# Designing a minibinder against a *Didymodactylos carnosus* peptidase M23 domain-containing protein

Target, the peptidase M23 domain-containing protein (possibly a single domain of it): MVFAIEGRHHAHAGHSSLFRGRRGPLQDAFQPPVPYDNCCIRRSIQARYSHAGVDINCTPASVGVVAMGDGDVVEACDGQVVGGAYTCAQGGNYVKIKYIVGDKPLYVFYFHLAQGSVAVLAGTRVKKGTQVGMIGTTGLSTGLHLDVTAQTNQGPADGLYNPTSIVDFRTFLEMDNWKAC

Starting binder: QTLEDFFEEDESPEERQEIIEEALELLRVFYRAQGGSPDTPIPPEIVEEFLEFLRRNGKILLAELVEAILREQ

Here is the predicted structure of the unmutated complex.
Amino acid sequence: MVFAIEGRHHAHAGHSSLFRGRRGPLQDAFQPPVPYDNCCIRRSIQARYSHAGVDINCTPASVGVVAMGDGDVVEACDGQVVGGAYTCAQGGNYVKIKYIVGDKPLYVFYFHLAQGSVAVLAGTRVKKGTQVGMIGTTGLSTGLHLDVTAQTNQGPADGLYNPTSIVDFRTFLEMDNWKAC
Amino acid sequence: QTLEDFFEEDESPEERQEIIEEALELLRVFYRAQGGSPDTPIPPEIVEEFLEFLRRNGKILLAELVEAILREQ
Repeated sequence: MVFAIEGRHHAHAGHSSLFRGRRGPLQDAFQPPVPYDNCCIRRSIQARYSHAGVDINCTPASVGVVAMGDGDVVEACDGQVVGGAYTCAQGGNYVKIKYIVGDKPLYVFYFHLAQGSVAVLAGTRVKKGTQVGMIGTTGLSTGLHLDVTAQTNQGPADGLYNPTSIVDFRTFLEMDNWKAC
Repeated sequence: QTLEDFFEEDESPEERQEIIEEALELLRVFYRAQGGSPDTPIPPEIVEEFLEFLRRNGKILLAELVEAILREQ
């Protein structure tokens, strides 16, 4: 697949649009879970340090988090306080959404959500762009950020994860300017 | 196993220090979640609970990194 800028022609045999890049099949189906232009990558996936997600900081530090596509909310947990017991998960308050990519499932966790901010219910379906919560620092979190953990198989919010099922959520977006923090 | 064993040769000293500092901050966050005060040293039993918590959650390499860090302090 090659992306190119093309002209347009009405009376010419040439097809300048033939040189246009082709959007990936996922481009319209998915969007960033945060206001892309105001956010940066704090940490990438680091398997050797058991870091399965991508950590995102934003400005302002607490912004709305949205479903990156149409999906089924399979888990949603709120009520965990900053500095309190991990009643939801080590990842704090969270939402887990099942997406379909091609004909295969993708499970995405949105971790560390602010207390009282989880805005969706398990067992419901959401549209792309539906707010699921706000960036917080609940759970095992060193400060305000979003952890987006994506995996190709279903797994619990707490527990063993299979490194071969972990994927970077950004591979499903056509965004080429995620800046490092 | 030594702390050096956890780092790649192409990781800068700054990147290594950030990884170390993040790991230690996670321990401090865990301690605060157990009711610990930032004014007190983290008790050895809390360190052991943190390591077991990490292992239970499949974070084996992180647990080993934390052990290596604490051994060299």

All structures and outcomes here are computed rather than measured, so real binding may differ.

## Step 1: E11W/V29M

The binder bearing E11W/V29M is predicted to underperform the running best, which remains the starting design. Binder loop residue E11 forms a salt bridge with target R48 and a hydrogen bond to target Y49, while V29 in helix 1 rests against target L140. Tryptophan cannot keep that charge pairing, but the variant cannot be placed reliably, and either substitution could be responsible.

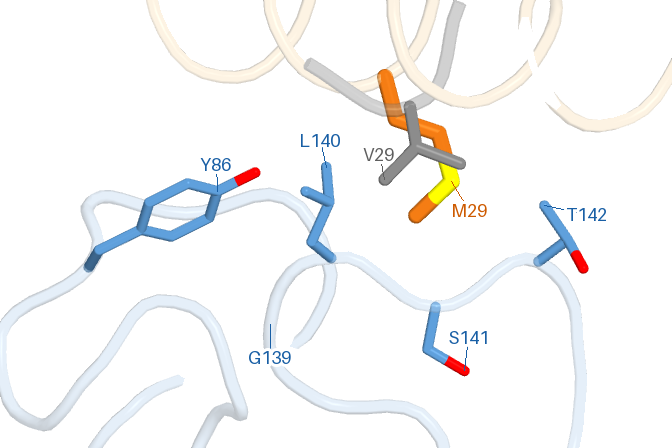
V29M near target Y86, L140 and T142, with the old side chain gray, the new one orange and target residues blue. Here and below, any dashes link polar atoms that lie close in one sampled model; the discussion ignores those that don't recur across predictions.

## Step 2: D5E/L61I

D5E/L61I leaves the binder's predicted potency about where it was, and is not kept. Binder loop residue D5 has no lasting target contact, and L61 in helix 3 leans on target R48. Both substitutions are conservative, though the variant's placement is too uncertain to say what the new side chains do.

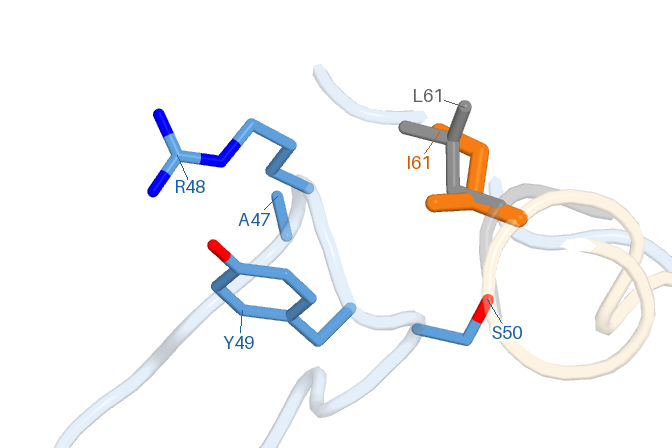
L61I beside target A47, R48, Y49 and S50.

## Step 3: E22W/K59A

By the model's reckoning, E22W/K59A is a stronger binder and becomes the running best. In helix 1, E22 gives up salt bridges to target R42 and R43 and a hydrogen bond to target T142. The tryptophan instead lies against target R43, Y49 and H51, all good partners for a broad aromatic ring.

In the binder's later loop, K59A removes a hydrogen bond to the target S50 backbone. Binder E18 picks up target R42, perhaps offsetting the lost charge, while binder A33 leaves target Y86. Neither substitution can be credited alone.

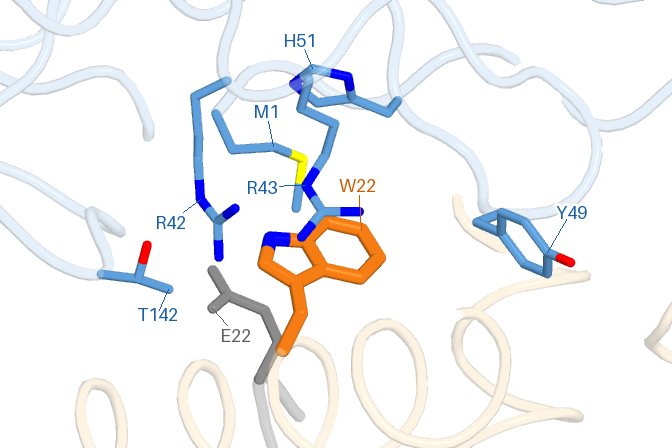
E22W among target R42, R43, Y49, H51 and T142.

## Step 4: N57F/A59G

Relative to the running best, N57F/A59G seems to leave predicted complex formation unaffected, so it is dropped. Position 57 in helix 2 trades contact with target Q90 for target D158. Glycine, like alanine, only grazes target S50, and the backbone of binder L61 gains a hydrogen bond to that serine. These changes may simply balance out.

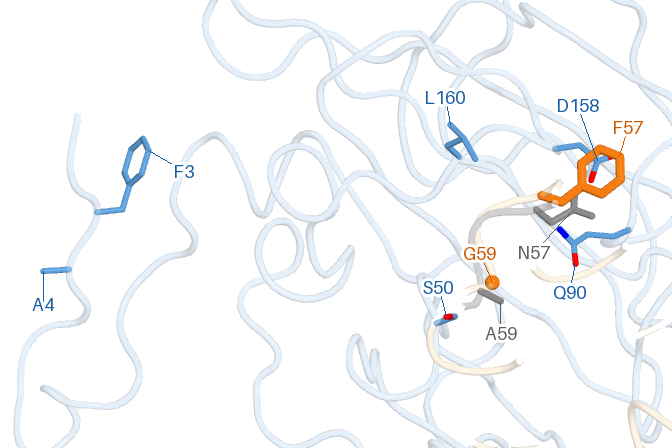
N57F/A59G with target S50, Q90, D158 and L160.

## Step 5: E18L

The binder bearing E18L is expected to underperform the running best and is set aside. Leucine cannot reproduce the salt bridge from E18 in helix 1 to target R42. No dependable pose emerges, but the result suggests that an acid suits this spot beside the target's arginines.

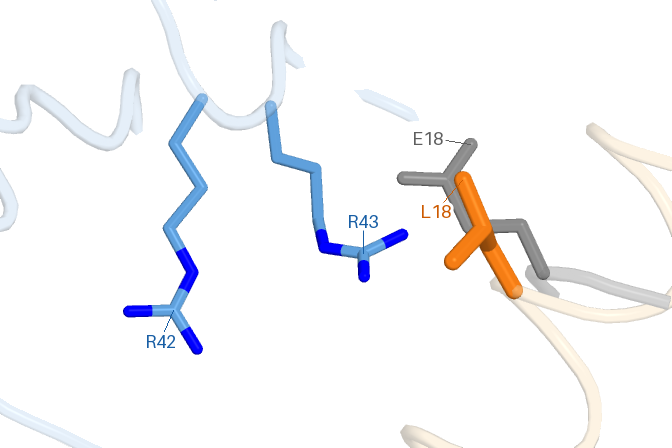
E18L opposite target R42 and R43.

## Step 6: L26D

L26D renders the binder far less potent in the prediction, and leucine stays. L26 in helix 1 nestles against target L140 and T142. The variant's pose is unresolved, but burying a carboxylate against a largely nonpolar patch would probably carry a steep desolvation cost.

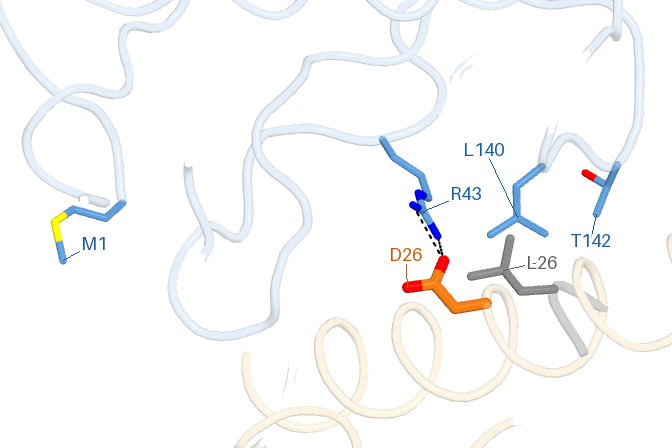
L26D facing target L140 and T142.

## Step 7: L61N

By the model's reckoning, L61N is a far stronger binder, and it takes over as the running best. Where leucine rested on target R48, asparagine hydrogen-bonds to the target A47 backbone, and its own backbone bonds to target S50. A small amide seems well matched to this loop's exposed polar groups. Elsewhere, binder A33 regains target Y86, and binder E18 loses its bridge to target R42.

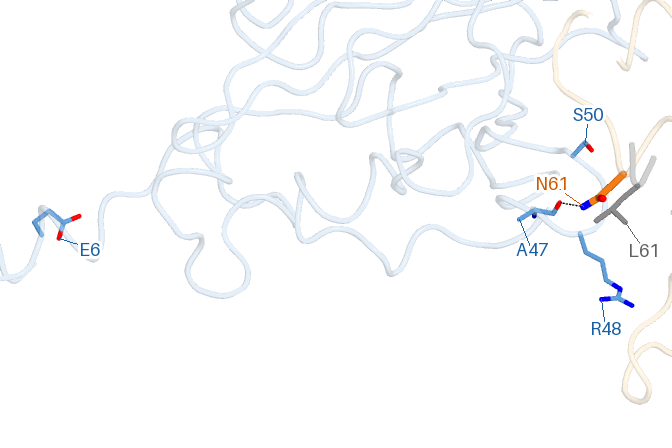
L61N alongside target A47, R48 and S50.

## Step 8: F53Y

Relative to the running best, F53Y is predicted to disfavor complex formation and is discarded. F53 in helix 2 contacts target Y86 and Q90, whereas tyrosine retains only Q90. The added hydroxyl may keep the ring from settling against Y86.

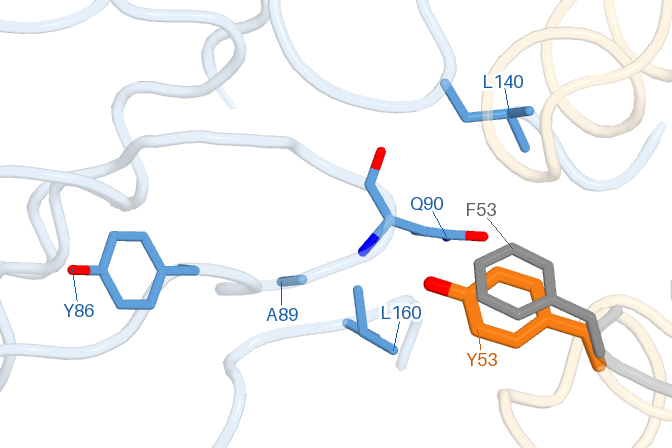
F53Y near target Y86, Q90 and L140.

## Step 9: W22H/N61W

The binder bearing W22H/N61W is predicted to fall far short of the running best and goes no further. Histidine offers less surface than W22 for covering target R43 and H51, and a bulky tryptophan is unlikely to mimic N61's hydrogen bond to the target A47 backbone. With no trustworthy pose, the loss cannot be divided between them.

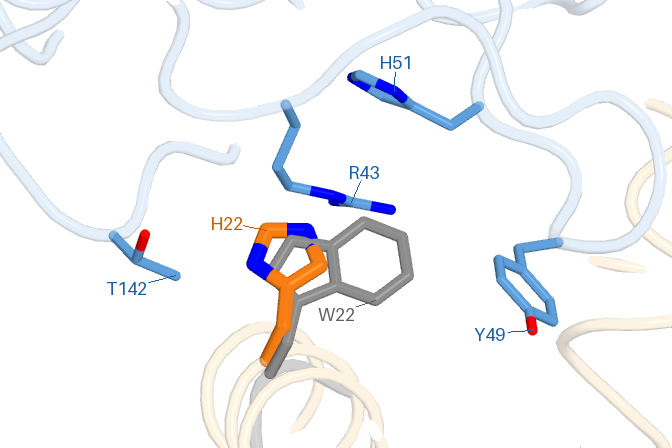
W22H with target R43, Y49, H51 and T142.

## Step 10: E8D/N57A

E8D/N57A makes the binder neither more nor less potent in the model, and is not adopted. Shortening binder loop residue E8 removes its salt bridge to target R48, and A57 only brushes target Q90. The backbone of binder F6 also loses a hydrogen bond to target Y49. The contacts do not explain why so little changes overall.

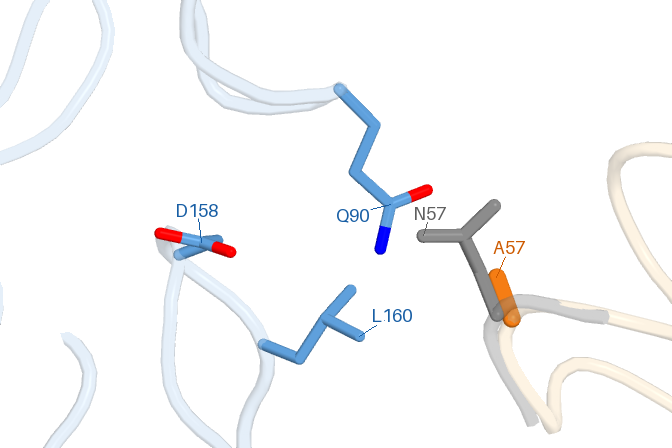
N57A near target Q90, D158 and L160.

## Step 11: A33E

By the model's reckoning, A33E is a weaker binder, so alanine remains. This helix 1 position already touches target Y86, and glutamate adds a hydrogen bond to it plus contact with target G83. However, binder N61 swaps its bond to target S50 for one to the target R48 backbone. That rearrangement, or partial burial of the charge, may outweigh the new contacts.

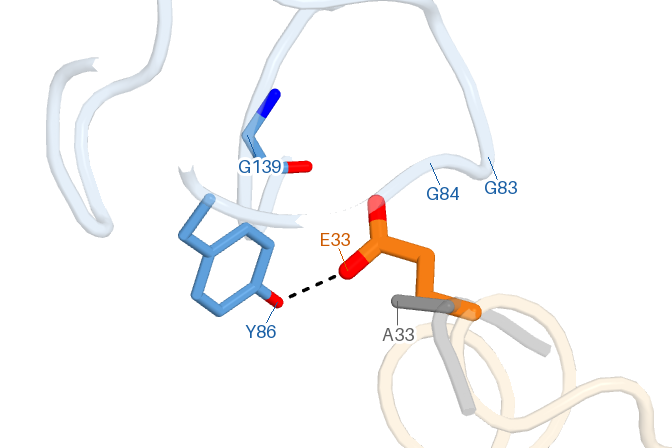
A33E beside target G83, G84 and Y86.

## Step 12: R56S/A59I

Relative to the running best, R56S/A59I has little predicted effect on complex formation and is left behind. R56 in helix 2 only skims target L160, so serine sacrifices little. Isoleucine at 59 reaches target Q90, and binder E18 recovers its bridge to target R42, without any net benefit.

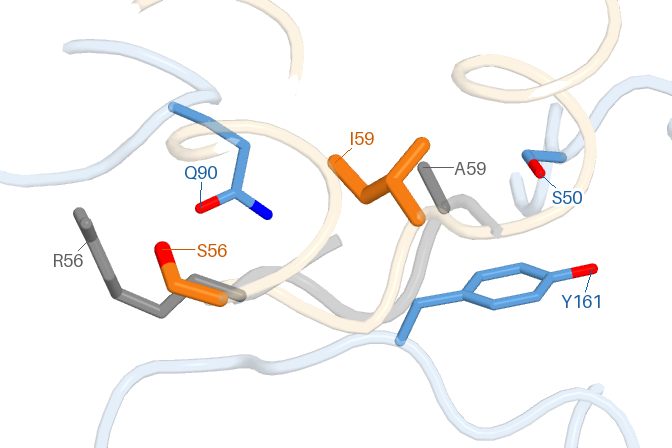
R56S/A59I with target S50, Q90 and Y161.

## Step 13: L26V/L65F

The binder bearing L26V/L65F underperforms the running best in the model and is rejected. The shorter valine keeps target L140 but misses T142, while phenylalanine in helix 3 firms up a faint contact with target Y49. Binder E11 loses its hydrogen bond to target Y49, and binder F50 leaves target L140. Either size change could have unsettled the fit.

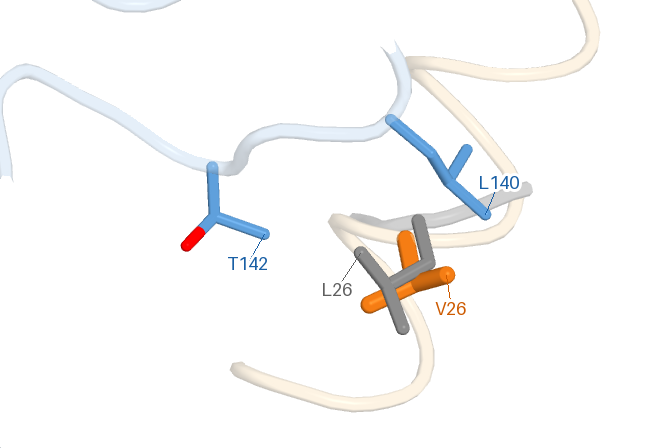
L26V against target L140 and T142.

## Step 14: F6K/E18D

F6K/E18D renders the binder more potent by prediction, making it the new running best. E18, by now paired with target R43, becomes an aspartate that bridges both R42 and R43. Binder loop residue 6 keeps its backbone hydrogen bond to target R48 but loses the one to Y49, while the backbones of binder F7 and E8 gain bonds to target R48 and Y49, respectively. Better charge pairing, a reseated loop or both could account for the gain.

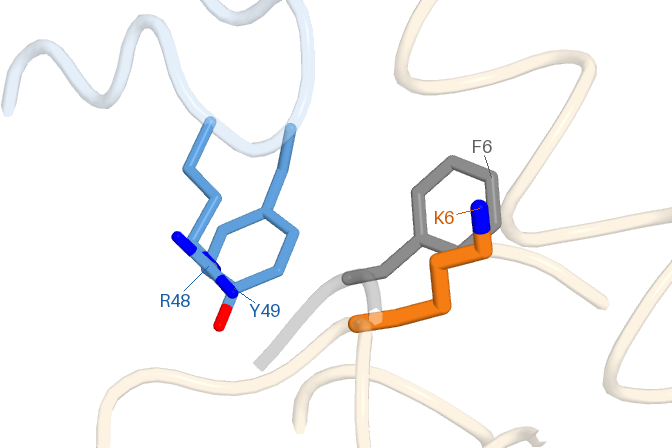
F6K next to target R48 and Y49.

## Step 15: E8N/E11N

By the model's reckoning, E8N/E11N is a far weaker binder, and both glutamates stay. E8 forms a salt bridge with target R48, and E11 lies against target Y49 and hydrogen-bonds to it. Asparagines are shorter and uncharged, and the variant has no reliable pose. Since step 10 tolerated an aspartate at position 8, losing E11 or the loop's negative charge may matter more than that particular bridge.

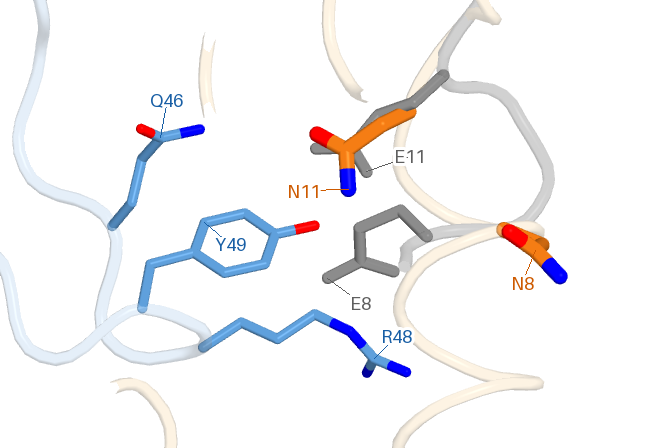
E8N/E11N laid onto the earlier design's pose, with target Q46, R48 and Y49.

## Step 16: K6R/F53L

Relative to the running best, K6R/F53L is expected to strongly disfavor complex formation and is not retained. Arginine preserves the backbone bond to target R48, but leucine, like tyrosine earlier, loses target Y86. Binder E8 and N61 lose hydrogen bonds to target Y49 and A47, respectively, and binder N57 leaves target Q90. Losing the phenyl ring is a plausible cause, though K6R may contribute.

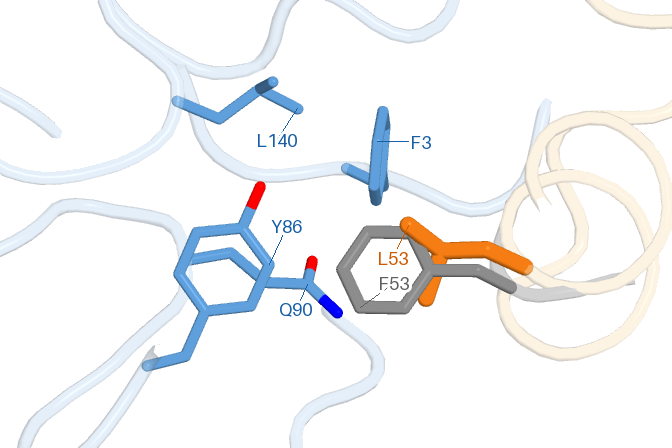
F53L near target Y86, Q90 and L140.

## Step 17: Q1M/N61D

The binder bearing Q1M/N61D is predicted to do far worse than the running best and is abandoned. Neither residue at the binder's N-terminus holds a target contact. D61 loses asparagine's hydrogen bonds to target A47 and S50, plausibly because a carboxylate cannot donate to a backbone carbonyl. The backbone bonds of binder F7 and E8 also go, as does binder W22's contact with target Y49. N61D is the likelier cause, although it is not tested alone.

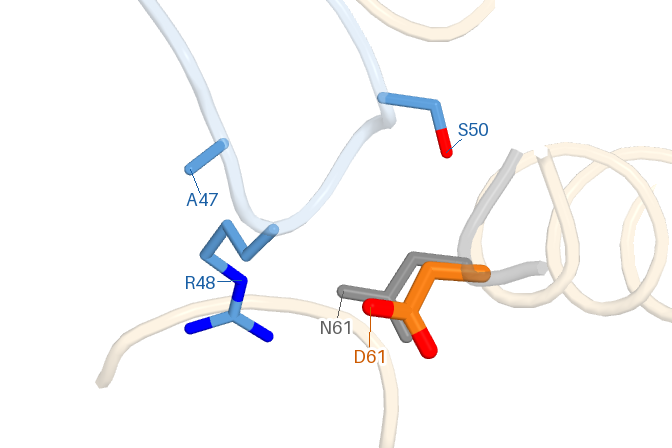
N61D beside target A47, R48 and S50.

## Step 18: K6R/E11P

K6R/E11P renders the binder far less potent in the model, so the running best stands. Proline cannot make E11's hydrogen bond to target Y49, and it restricts the loop's backbone. The pose shifts: binder residues 5 to 7 lose their backbone bonds to target R48, and F7 moves from target Y49 to A47 and R48. A new salt bridge from binder D10 to target R48 apparently cannot compensate. Either substitution may be involved.

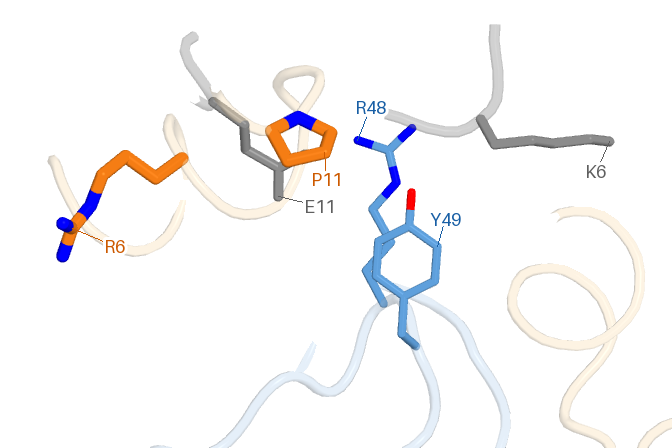
K6R/E11P with target R48 and Y49, the old binder laid onto the new pose.

## The final design

The best design overall comes from step 14 and carries F6K/E18D/E22W/K59A/L61N. It is predicted to bind far better than the starting design, with a confidently modelled interface.

Final binder: QTLEDKFEEDESPEERQDIIEWALELLRVFYRAQGGSPDTPIPPEIVEEFLEFLRRNGAINLAELVEAILREQ

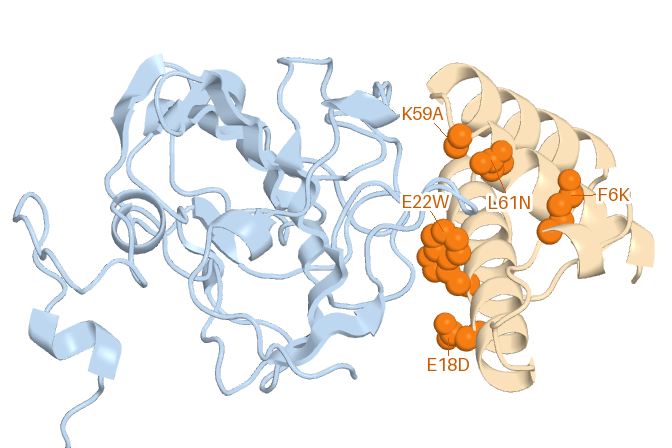
The whole final complex, with the target pale blue, the binder pale orange and side chains that differ from the start as orange spheres.

## What this target wants from a binder

The predictions favor gripping the target's A47–S50 loop from two directions. The binder's N-terminal loop supplies backbone hydrogen bonds from residues 5 to 8, with F7 and E11 against target Y49 and an acid at 8 near target R48. From helix 3, a neutral asparagine at 61 bonds to the target backbone, the clearest gain from a single substitution.

Along helix 1, the model favors an acid at 18 for target R42 and R43, and a large aromatic at 22 against target R43, Y49 and H51. Target L140 is covered by nonpolar binder residues L26, V29 and F50, while phenylalanine at 53 reaches target Y86 and Q90. Binder positions 56, 57 and 59 appear more forgiving.

The predictions argue against an acid at 26 or 33, leucine at 18 and tyrosine at 53. With less certainty, because these substitutions came in pairs, they also discourage replacing E11, shrinking residue 22, 26 or 53, and putting aspartate or tryptophan at 61.